A tryptophan on a helix is the landmark of this site: broad, aromatic and exposed, with a tyrosine one helical turn along and several positively charged side chains around it. It belongs to a restriction system protein from Alphaproteobacteria, and the sequence here may be just one domain of it. The binder is a nanobody, a small antibody domain that reaches its target mainly through three loops, CDR1, CDR2 and CDR3. Nobody has measured binding here; the structures and the effects described alike come out of a structure prediction model.

Target sequence: MAIRDVQTLMLPVLREAAADEVRIGDVVERLTNNFHLTSEERSHLLPSGRQTTFANRVHWAKSYLGKAGIVELTRRAHFRITARGREVLAQPPDRIDIKYLTRFPEF
Starting nanobody: QVQLQESGGGLVQAGGSLRLSCAASGSTVSRYGIGWYRQAPGKQRELVAVIIEGITAYADSVKGRFTISRDNAKNTVYLQMDSLRPEDTAVYYCNAFGPFGGGPQYWGQGTQVTVSS

Here is the predicted structure of the unmutated complex.
């Protein structure tokens, strides 16, 4: 089963944060639905058993957007788009991958 | 908090190979995205390779020649460098970044790689 990887999730995660502050758990739920994950994909767990693989990848996608200064933490489990993130969305690449992020000095 | 120590640098002839190691202590390396960066004299530090949960990416200048890998049992990340060129000469640094964004980065002290022509 192919589960969406971190590099395909960064742009969708950024789009979810474009209008207002968002909670990471809500982003996970919305993207789970939007990507039409199969029952197996929805329930697939990391070896620890504590988190689904998809949720983990959404968290990493958010983390790397943050490392690049494209989103920022606002409060516990919440984040929002930065001015840099709005510039990215004004002329978005086909996807935000790790190579794309190297253009930003913080990354 | 994690502490990183690079090793494996040295002098090598062009076309040769080296394997760098980034040994982590104080935390498990698998909790982090791990990157190798390099800085040549008079140049800015640049990303060479990164590994996050088995996903890898490389700078265009090293793609096909360098391979990043992780050994969780040894708590160590490796950079295998093949087909080395004089322009690969630099101090190589290991970097760890956590999953929660905006948190601190951790850096090793670096290991010198010198490629002679």
């Amino acid at each position: 089963m192919a589960i969406r990887d971190v590099q395909t999730l960064m742009l969708p995660v950024l789009r979810e944060a474009a209008a207002d502050e968002v909670r990471i758990g809500d982003v996970v739920e919305r993207l789970t639905n939007n990507f039409h994950l199969t029952s197996e994909e929805r329930s697939h767990l990391l070896p620890s058993g504590r988190q689904t693989t998809f949720a983990n990848r959404v968290h990493w996608a958010k983390s790397y957007l943050g490392k690049a200064g494209i989103v920022e933490l606002t409060r516990r489990a919440h984040f929002r788009i930065t001015a840099r993130g709005r510039e990215v969305l004004a002329q978005p690449p086909d996807r935000i991958d790790i190579k794309y992020l190297t253009r930003f000095p913080e990354f | 908090q994690v502490q990183l120590q690079e090793s494996g640098g040295g002098l090598v002839q062009a076309g040769g190979s080296l394997r760098l190691s980034c040994a982590a202590s104080g935390s498990t390396v698998s909790r982090y995205g791990i990157g190798w960066y390099r800085q040549a004299p008079g140049k800015q530090r640049e990303l060479v390779a990164v590994i996050i949960e088995g996903i890898t990416a490389y700078a265009d200048s090293v793609k096909g020649r360098f391979t990043i890998s992780r050994d969780n049992a040894k708590n160590t990340v490796y950079l295998q460098m093949d087909s080395l060129r004089p322009e690969d000469t630099a101090v190589y640094y290991c970097n760890a970044f956590g999953p929660f964004g905006g948190g601190p980065q951790y850096w090793g002290q670096g290991t010198q790689v010198t490629v002679s022509s």

Numbering simply runs along each chain, so it won't match standard antibody schemes. The landmark is the target's Trp60, and its neighbor is Tyr64. In the starting model, the binder's Ile52 (CDR2) rests against both, while Glu53 hydrogen-bonds to the target's Asn56 and Trp60. Ile55 meets Val6, Ala57 meets Ile98, and Asp60, in the framework, forms a salt bridge with Lys99. From CDR3, Phe97 covers Tyr64 and Lys67, Pro99 leans on Trp60, and the backbones of Gly98, Phe100 and Gly101 hydrogen-bond to the helix.

Each round tests one or more replacements on the incumbent, the best design so far. Try guessing each outcome before reading on.

What happens with p.Arg31Leu, p.Ile52Asn and p.Gly98Asp together? Arg31, in CDR1, only grazes the target's Trp60. Ile52 sits against Trp60 and Tyr64, and the backbone of Gly98 hydrogen-bonds to Ser63.

Result: The trio is expected to hurt binding badly, so the incumbent stays. The model no longer places the binder with confidence, leaving no new contacts to read. One plausible cost is polar Asn52 where a nonpolar side chain had faced two aromatic rings.

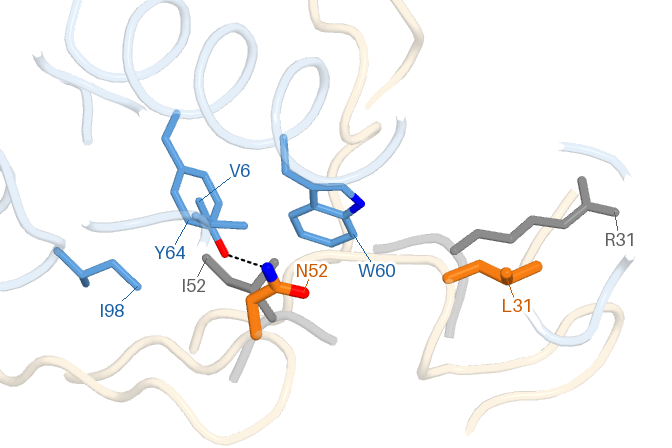
Close-up of p.Ile52Asn and p.Arg31Leu, with old side chains in gray, new ones in orange and the target's Val6, Trp60, Tyr64 and Ile98 in blue. Throughout, dashed lines are the polar contacts of just the one model drawn; the text follows the consensus of the predictions, so the two can differ.

Can CDR3 take p.Gly98Ala with p.Gln105Phe? Gly98 offers its backbone to the target's Ser63, and Gln105 hydrogen-bonds to Lys67.

Result: This pair is predicted to weaken binding, and the incumbent is kept. The pose becomes uncertain, so the fate of both bonds is unknown. Perhaps there is little room at position 98 for even a small side chain.

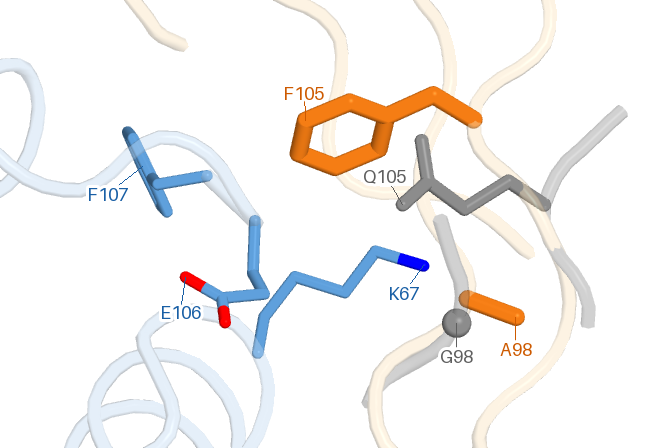
Close-up of p.Gln105Phe and p.Gly98Ala near the target's Lys67, Glu106 and Phe107.

Would more aromatic surface suit Trp60, through p.Arg31Trp and p.Ile52Tyr? The old Arg31 makes slight contact with Trp60; the old Ile52 lies against Trp60 and Tyr64.

Result: The predicted effect is strongly negative, and neither replacement is carried forward. No reliable arrangement emerges for the new side chains. Tyr52 is bulkier than isoleucine, which may be too much for this spot.

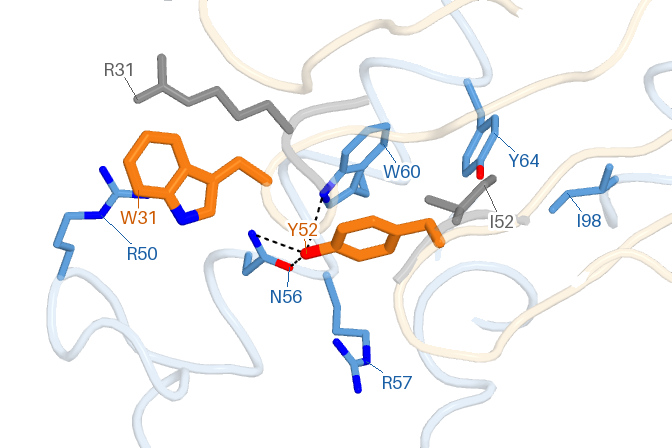
Close-up of p.Ile52Tyr and p.Arg31Trp with the target's Arg50, Asn56, Arg57, Trp60, Tyr64 and Ile98.

How does the site respond to p.Tyr32Glu plus p.Phe97Tyr? Tyr32, in CDR1, lightly meets the target's Trp60. Phe97, in CDR3, covers Tyr64 and Lys67.

Result: Together they are computed to be highly unfavorable, and the starting design remains the incumbent. The modelled placement is too unsure to interpret. A charged Glu32 may be poor company for Trp60, though the pair can't be untangled.

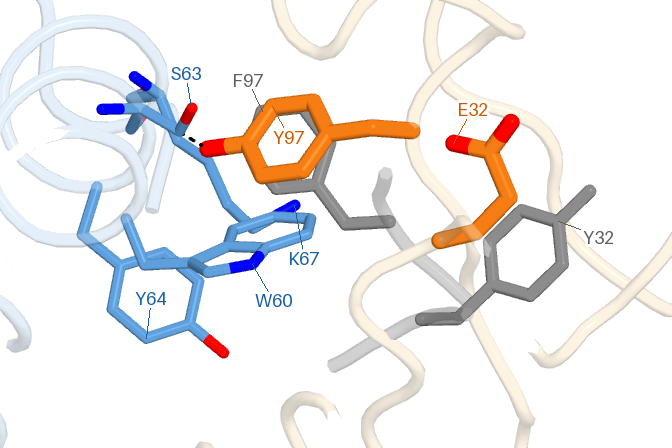
Close-up of p.Phe97Tyr and p.Tyr32Glu with the target's Trp60, Ser63, Tyr64 and Lys67.

What if CDR3 changes at both ends of its contact patch, with p.Phe97Leu and p.Gly101Glu? Phe97 touches Tyr64 and Lys67 on the target, and the backbone of Gly101 hydrogen-bonds to Ser63.

Result: The pair is predicted to strengthen binding and becomes the new incumbent. Leu97 keeps both contacts and adds Ser63, while Glu101 finds no steady partner. Elsewhere, the binder's Glu53 gains a salt bridge with Arg57, and Tyr37 meets Lys67. Leu97 probably helps by staying nonpolar in a smaller form, but the credit can't be divided.

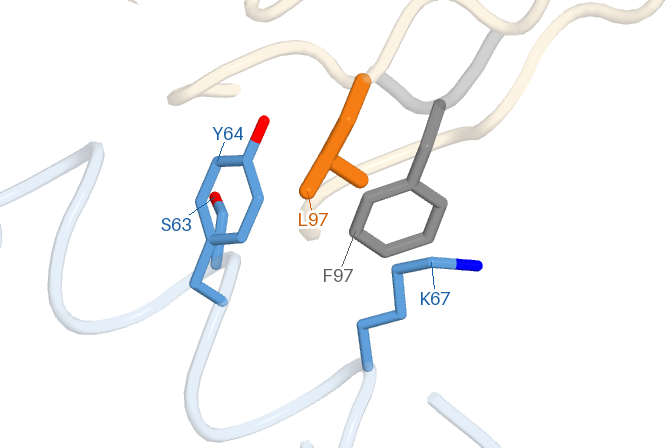
Close-up of p.Phe97Leu with the target's Ser63, Tyr64 and Lys67.

Can three loops change at once, with p.Gly33Phe, p.Ile52Val and p.Phe100Leu? Gly33 (CDR1) just reaches the target's Trp60 and Tyr64, Ile52 (CDR2) rests on the same two, and Phe100 (CDR3) sits against His59.

Result: The set is expected to hurt by a wide margin, so all three are dropped. Confidence in the pose is lost. The likeliest culprit is Phe33, a large side chain where glycine had none, but that is a guess from size alone.

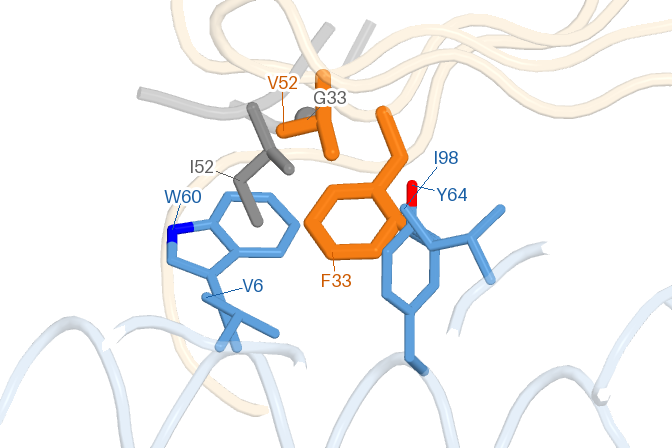
Close-up of p.Ile52Val and p.Gly33Phe with the target's Val6, Trp60, Tyr64 and Ile98.

Does moving a hydroxyl matter, with p.Tyr32Phe and p.Ile55Tyr? Tyr32 makes its faint contact with the target's Trp60. In the current model, Ile55 (CDR2) lies against Asp5.

Result: The predicted effect is negative, and large, so the incumbent holds. The model can't settle on where the binder goes. Tyr55 is much larger than isoleucine and may not fit, although Phe32 could share the blame.

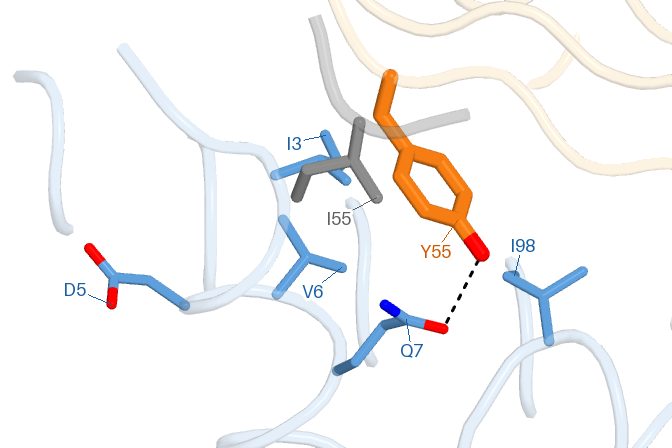
Close-up of p.Ile55Tyr with the target's Ile3, Asp5, Val6, Gln7 and Ile98.

How much does CDR3 depend on p.Pro99Thr, p.Gly102Ser and p.Gln105Asn? Pro99 sits against the target's His59 and Trp60, with a backbone hydrogen bond to Ser63. Gly102 skims Lys62 and Leu73, and Gln105 both touches and hydrogen-bonds to Lys67.

Result: Computed binding is essentially unchanged, and the trio is not adopted. Thr99 keeps His59 and Trp60, its backbone bonding to Lys62 instead. Ser102 still skims Leu73, and Asn105 has only slight contact with Lys67. Similar contacts at position 99 may explain the even result.

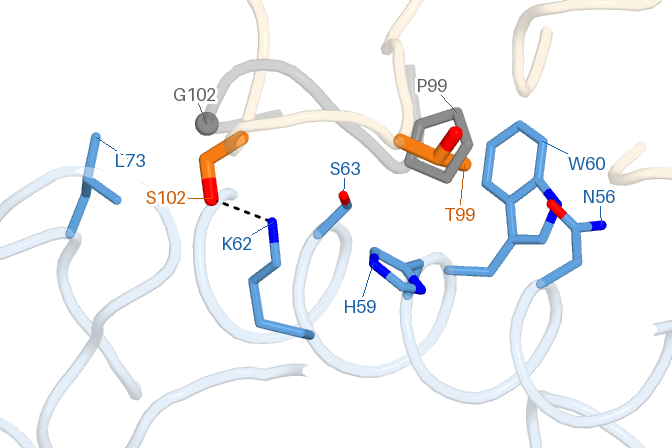
Close-up of p.Pro99Thr and p.Gly102Ser with the target's Asn56, His59, Trp60, Lys62, Ser63 and Leu73.

What do p.Ser30Asn and p.Pro99Ser do together? Ser30, in CDR1, has no steady target contact. Pro99 still leans on His59 and Trp60 and hydrogen-bonds through its backbone to Ser63.

Result: The pair is computed to be favorable and is carried forward. Ser99 keeps the old contacts and adds a backbone hydrogen bond to the target's Lys62, as does Glu101. Those added bonds may help; Asn30 still touches nothing steadily, and its share is unknown.

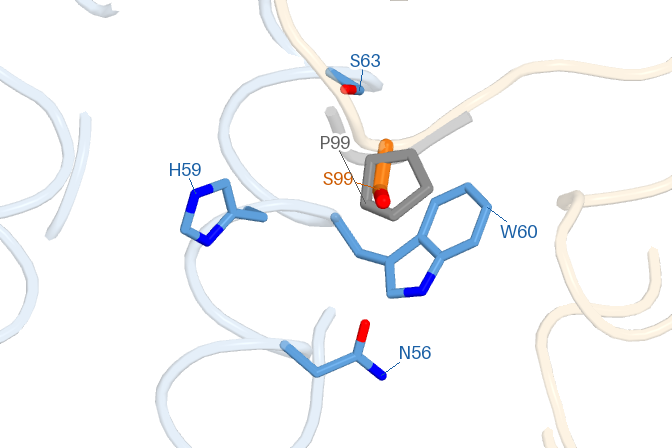
Close-up of p.Pro99Ser with the target's Asn56, His59, Trp60 and Ser63.

What does p.Arg31Ile do on its own? The arginine, in CDR1, has only a light touch on the target's Trp60.

Result: This single replacement is predicted to weaken binding greatly, and Arg31 stays. The new pose is too uncertain to read. So faint a contact doesn't explain so large an effect.

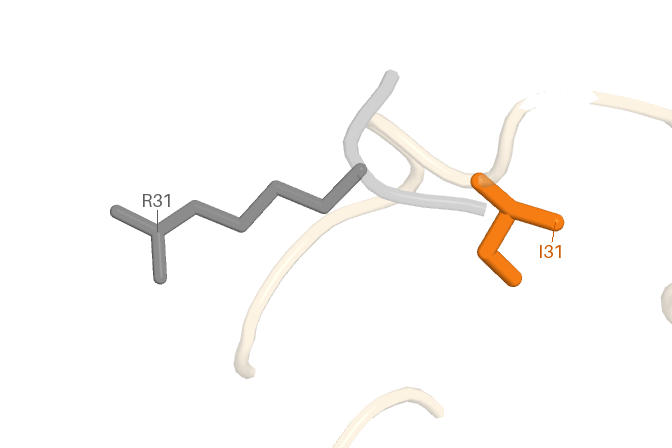
Close-up of p.Arg31Ile, where no target residue lies near enough to be drawn.

Can CDR1 take the small changes p.Gly33Ala and p.Ile34Val? Gly33 grazes the target's Trp60 and Tyr64, and Ile34 grazes Tyr64.

Result: The two are expected to hurt, and the incumbent stands. Ala33 actually makes firmer contact with Trp60 and Tyr64, while Val34 loses its slight one. The contacts don't account for the outcome.

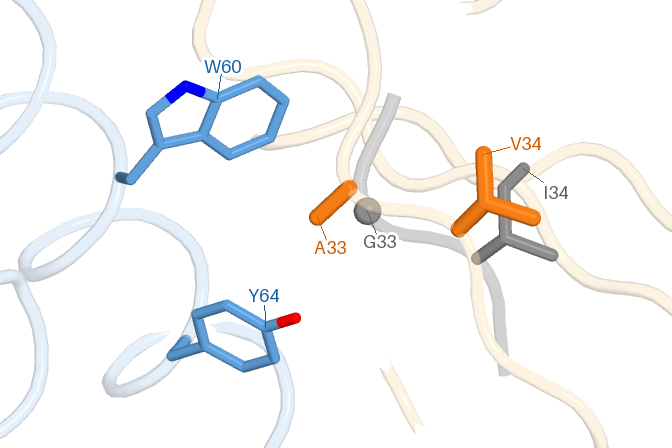
Close-up of p.Gly33Ala and p.Ile34Val with the target's Trp60 and Tyr64.

Is there room for p.Ala57Val? The small Ala57, in CDR2, sits against the target's Ile98.

Result: The predicted effect is positive, and Val57 joins the incumbent. It still meets Ile98, and Glu53 gains contact with Trp60. Because this replacement was made alone, the gain is its own, probably from a larger nonpolar side chain facing nonpolar Ile98.

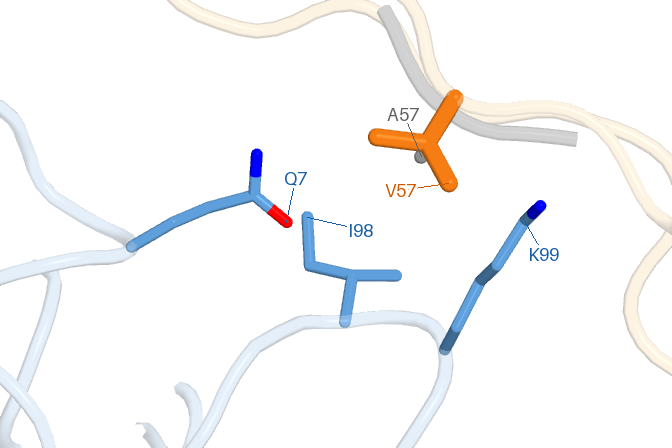
Close-up of p.Ala57Val with the target's Gln7, Ile98 and Lys99.

Does CDR3 need its second proline, or will p.Pro104Ala do? Pro104 has no steady contact with the target.

Result: Predicted binding barely moves, so the replacement is not kept. Ala104 has no steady contact either. Ser99 loses its backbone hydrogen bond to the target's Lys62, seemingly at no cost. A position facing no target residue could well be this tolerant.

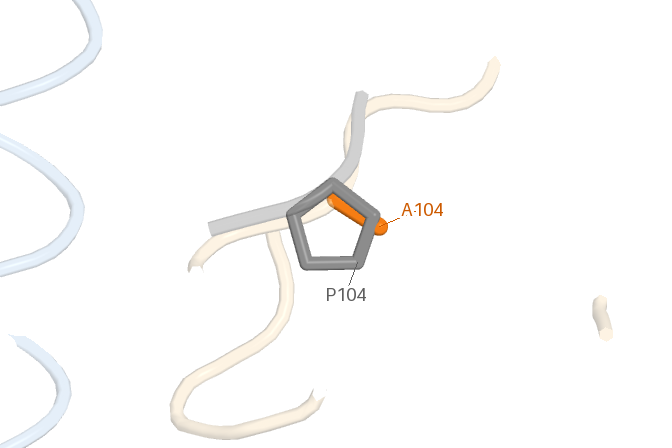
Close-up of p.Pro104Ala, with no target residue close enough to be drawn.

What follows from p.Arg31Asp, p.Gly54Asp and p.Ser99Pro? Arg31 lies near the target's Arg50, like charge beside like. Gly54 (CDR2) touches nothing steadily, and Ser99 meets His59 and Trp60, with backbone hydrogen bonds to Lys62 and Ser63.

Result: The trio is predicted to strengthen binding and becomes the incumbent. Pro99 now touches Asn56, His59 and Trp60; Asp31 only grazes Trp60, and Asp54 has no steady contact. Glu101 gives up a salt bridge with Arg76. Easing the clash of charges near Arg50 may contribute, but Ile31 eased it too and fared poorly, so it can't be the whole story.

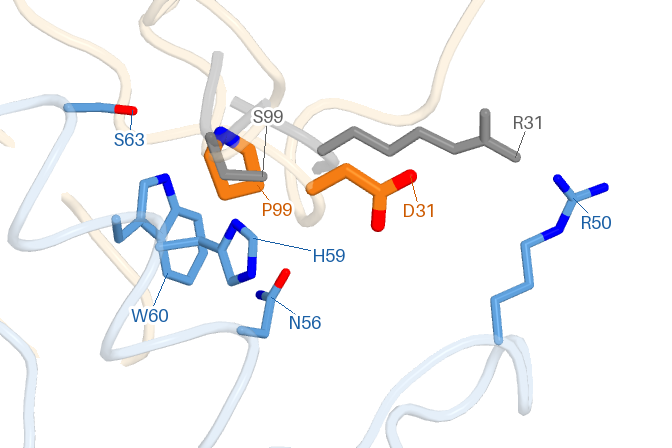
Close-up of p.Ser99Pro and p.Arg31Asp with the target's Arg50, Asn56, His59, Trp60 and Ser63.

Would nonpolar side chains serve better, as p.Asp31Val and p.Pro99Leu? Asp31 just reaches the target's Trp60, and Pro99 rests on Asn56, His59 and Trp60.

Result: Together they are computed to be very unfavorable, and both are left behind. Leu99 moves to Gly66 and Leu73, with backbone hydrogen bonds to Ser63, while Val31 still grazes Trp60. Ile52 loses Val6 and Trp60 but gains Ile98, and Glu53 loses contact with Arg57. The larger Leu99 may have pushed the binder out of its earlier position.

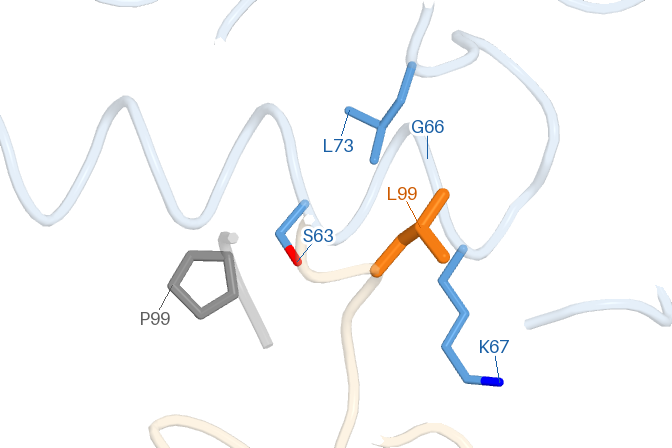
Close-up of p.Pro99Leu with the target's Ser63, Gly66, Lys67 and Leu73, the old binder laid onto the new pose.

Does position 31 need a charge, or will p.Asp31Tyr serve? Asp31 has its slight contact with the target's Trp60.

Result: No real change is expected, and Asp31 is retained. Tyr31 grazes Ser48 as well as Trp60. A negative charge seems unnecessary here, perhaps because either polar side chain can sit at the edge of the site.

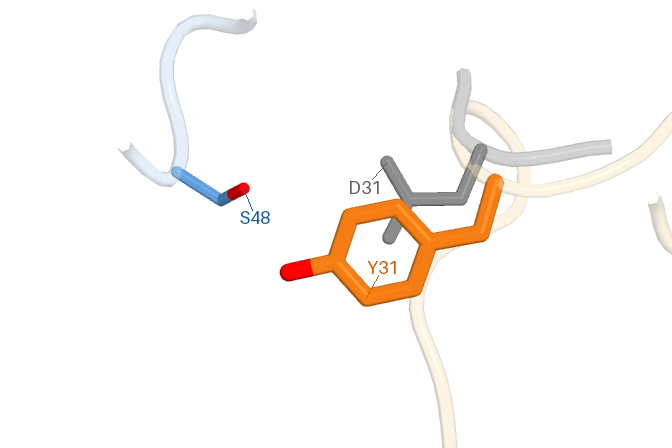
Close-up of p.Asp31Tyr near the target's Ser48.

What becomes of the site with p.Tyr32Val and p.Glu53Leu? Tyr32 touches the target's Trp60 lightly. Glu53 lies against Arg57 and Trp60 and forms a salt bridge with Arg57.

Result: The pair is expected to hurt severely, and the incumbent is unchanged. No trustworthy pose remains. Leucine can't pair with the charge on Arg57, a likely part of the loss.

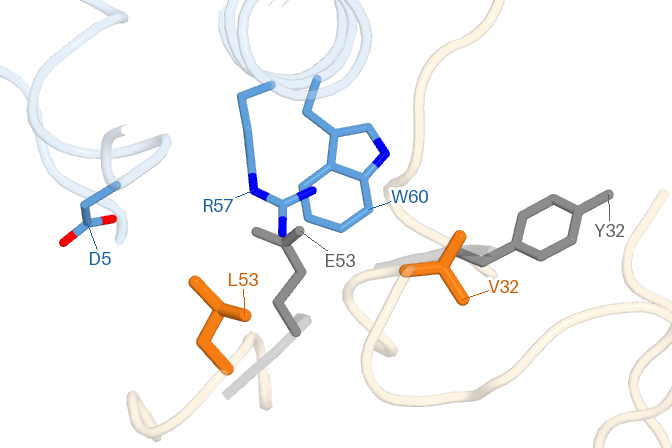
Close-up of p.Glu53Leu and p.Tyr32Val with the target's Asp5, Arg57 and Trp60.

Can CDR3 reach further with p.Pro99Glu and p.Gly102Leu? Pro99 covers the target's Asn56, His59 and Trp60, and Gly102 skims Lys62 and Leu73.

Result: The predicted effect is heavily negative, so both are rejected. Yet local contacts multiply: Glu99 hydrogen-bonds to Gln51 and Asn56, and Leu102 meets Lys62, Val71, Glu72 and Leu73. Meanwhile CDR2 suffers, as Ile52 loses Val6 and Glu53 loses its salt bridge with Arg57. Losing that charge pairing may outweigh the local gains.

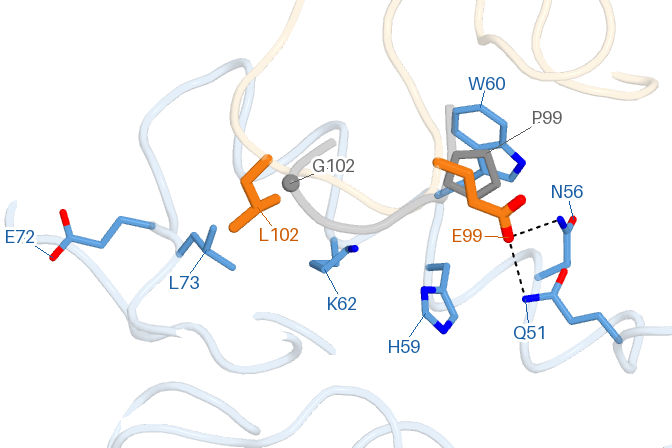
Close-up of p.Pro99Glu and p.Gly102Leu with the target's Gln51, Asn56, His59, Trp60, Lys62, Glu72 and Leu73.

How do two new acids fare, p.Gly33Glu and p.Pro99Asp? Gly33 brushes the target's Trp60 and Tyr64, while Pro99 rests on Asn56, His59 and Trp60.

Result: This pair is predicted to weaken binding greatly, and the incumbent survives. The modelled pose is unreliable. A charged side chain in place of Gly33, beside two aromatic residues, is a plausible cause.

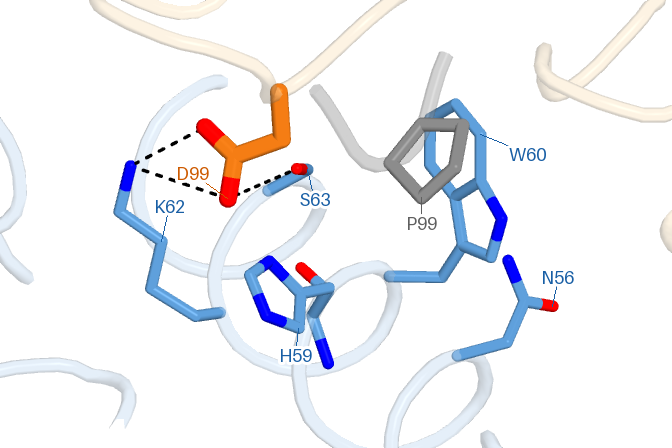
Close-up of p.Pro99Asp with the target's Asn56, His59, Trp60, Lys62 and Ser63.

The last incumbent is therefore the overall best. It differs from the start by p.Ser30Asn, p.Arg31Asp, p.Gly54Asp, p.Ala57Val, p.Phe97Leu and p.Gly101Glu, with position 99 back to proline. Its predicted improvement over the start is large, and its modelled interface is confident.

Final design: QVQLQESGGGLVQAGGSLRLSCAASGSTVNDYGIGWYRQAPGKQRELVAVIIEDITVYADSVKGRFTISRDNAKNTVYLQMDSLRPEDTAVYYCNALGPFEGGPQYWGQGTQVTVSS

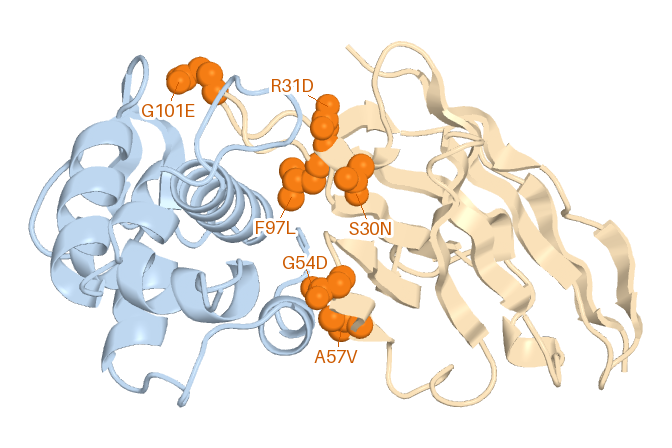
The whole final complex, with the target in pale blue, the binder in pale orange and the side chains that differ from the start as orange spheres.

What does this target want from a binder? The predictions favor a nonpolar CDR2 face: Ile52 against Val6, Trp60 and Tyr64, and Val57 against Ile98. Only the valine was tested alone. Asparagine, tyrosine and valine at position 52 all appeared in sets with large predicted losses, as did tyrosine at 55.

They also favor acids placed opposite the target's positive charges. Glu53 pairs with Arg57, and Asp60 with Lys99. Glu101, which arrived alongside Leu97, ends up against Arg76 and hydrogen-bonds to the backbone of Ala77. Acids elsewhere are no safe bet, since those tried at 32, 33, 98 and 99 came in losing sets.

In CDR3, leucine looks best at 97, against Ser63, Tyr64 and Lys67. Glycine seems needed at 98, where both alanine and aspartate came in losing sets. Position 99 suits something compact: proline and serine each arrived in winning sets and threonine in a neutral one, while leucine, glutamate and aspartate came in losing ones. Gln105 bonds to Lys67, but asparagine was tolerated within a neutral trio.

In CDR1, keeping Tyr32 and Gly33 is the cautious choice. At 31, aspartate and tyrosine are predicted to do equally well, while isoleucine alone is strongly disfavored, so a polar side chain looks safer than a purely aliphatic one. The wider lesson is to judge the interface as a whole: new contacts in one loop can coincide with a predicted loss when another loop gives up its own.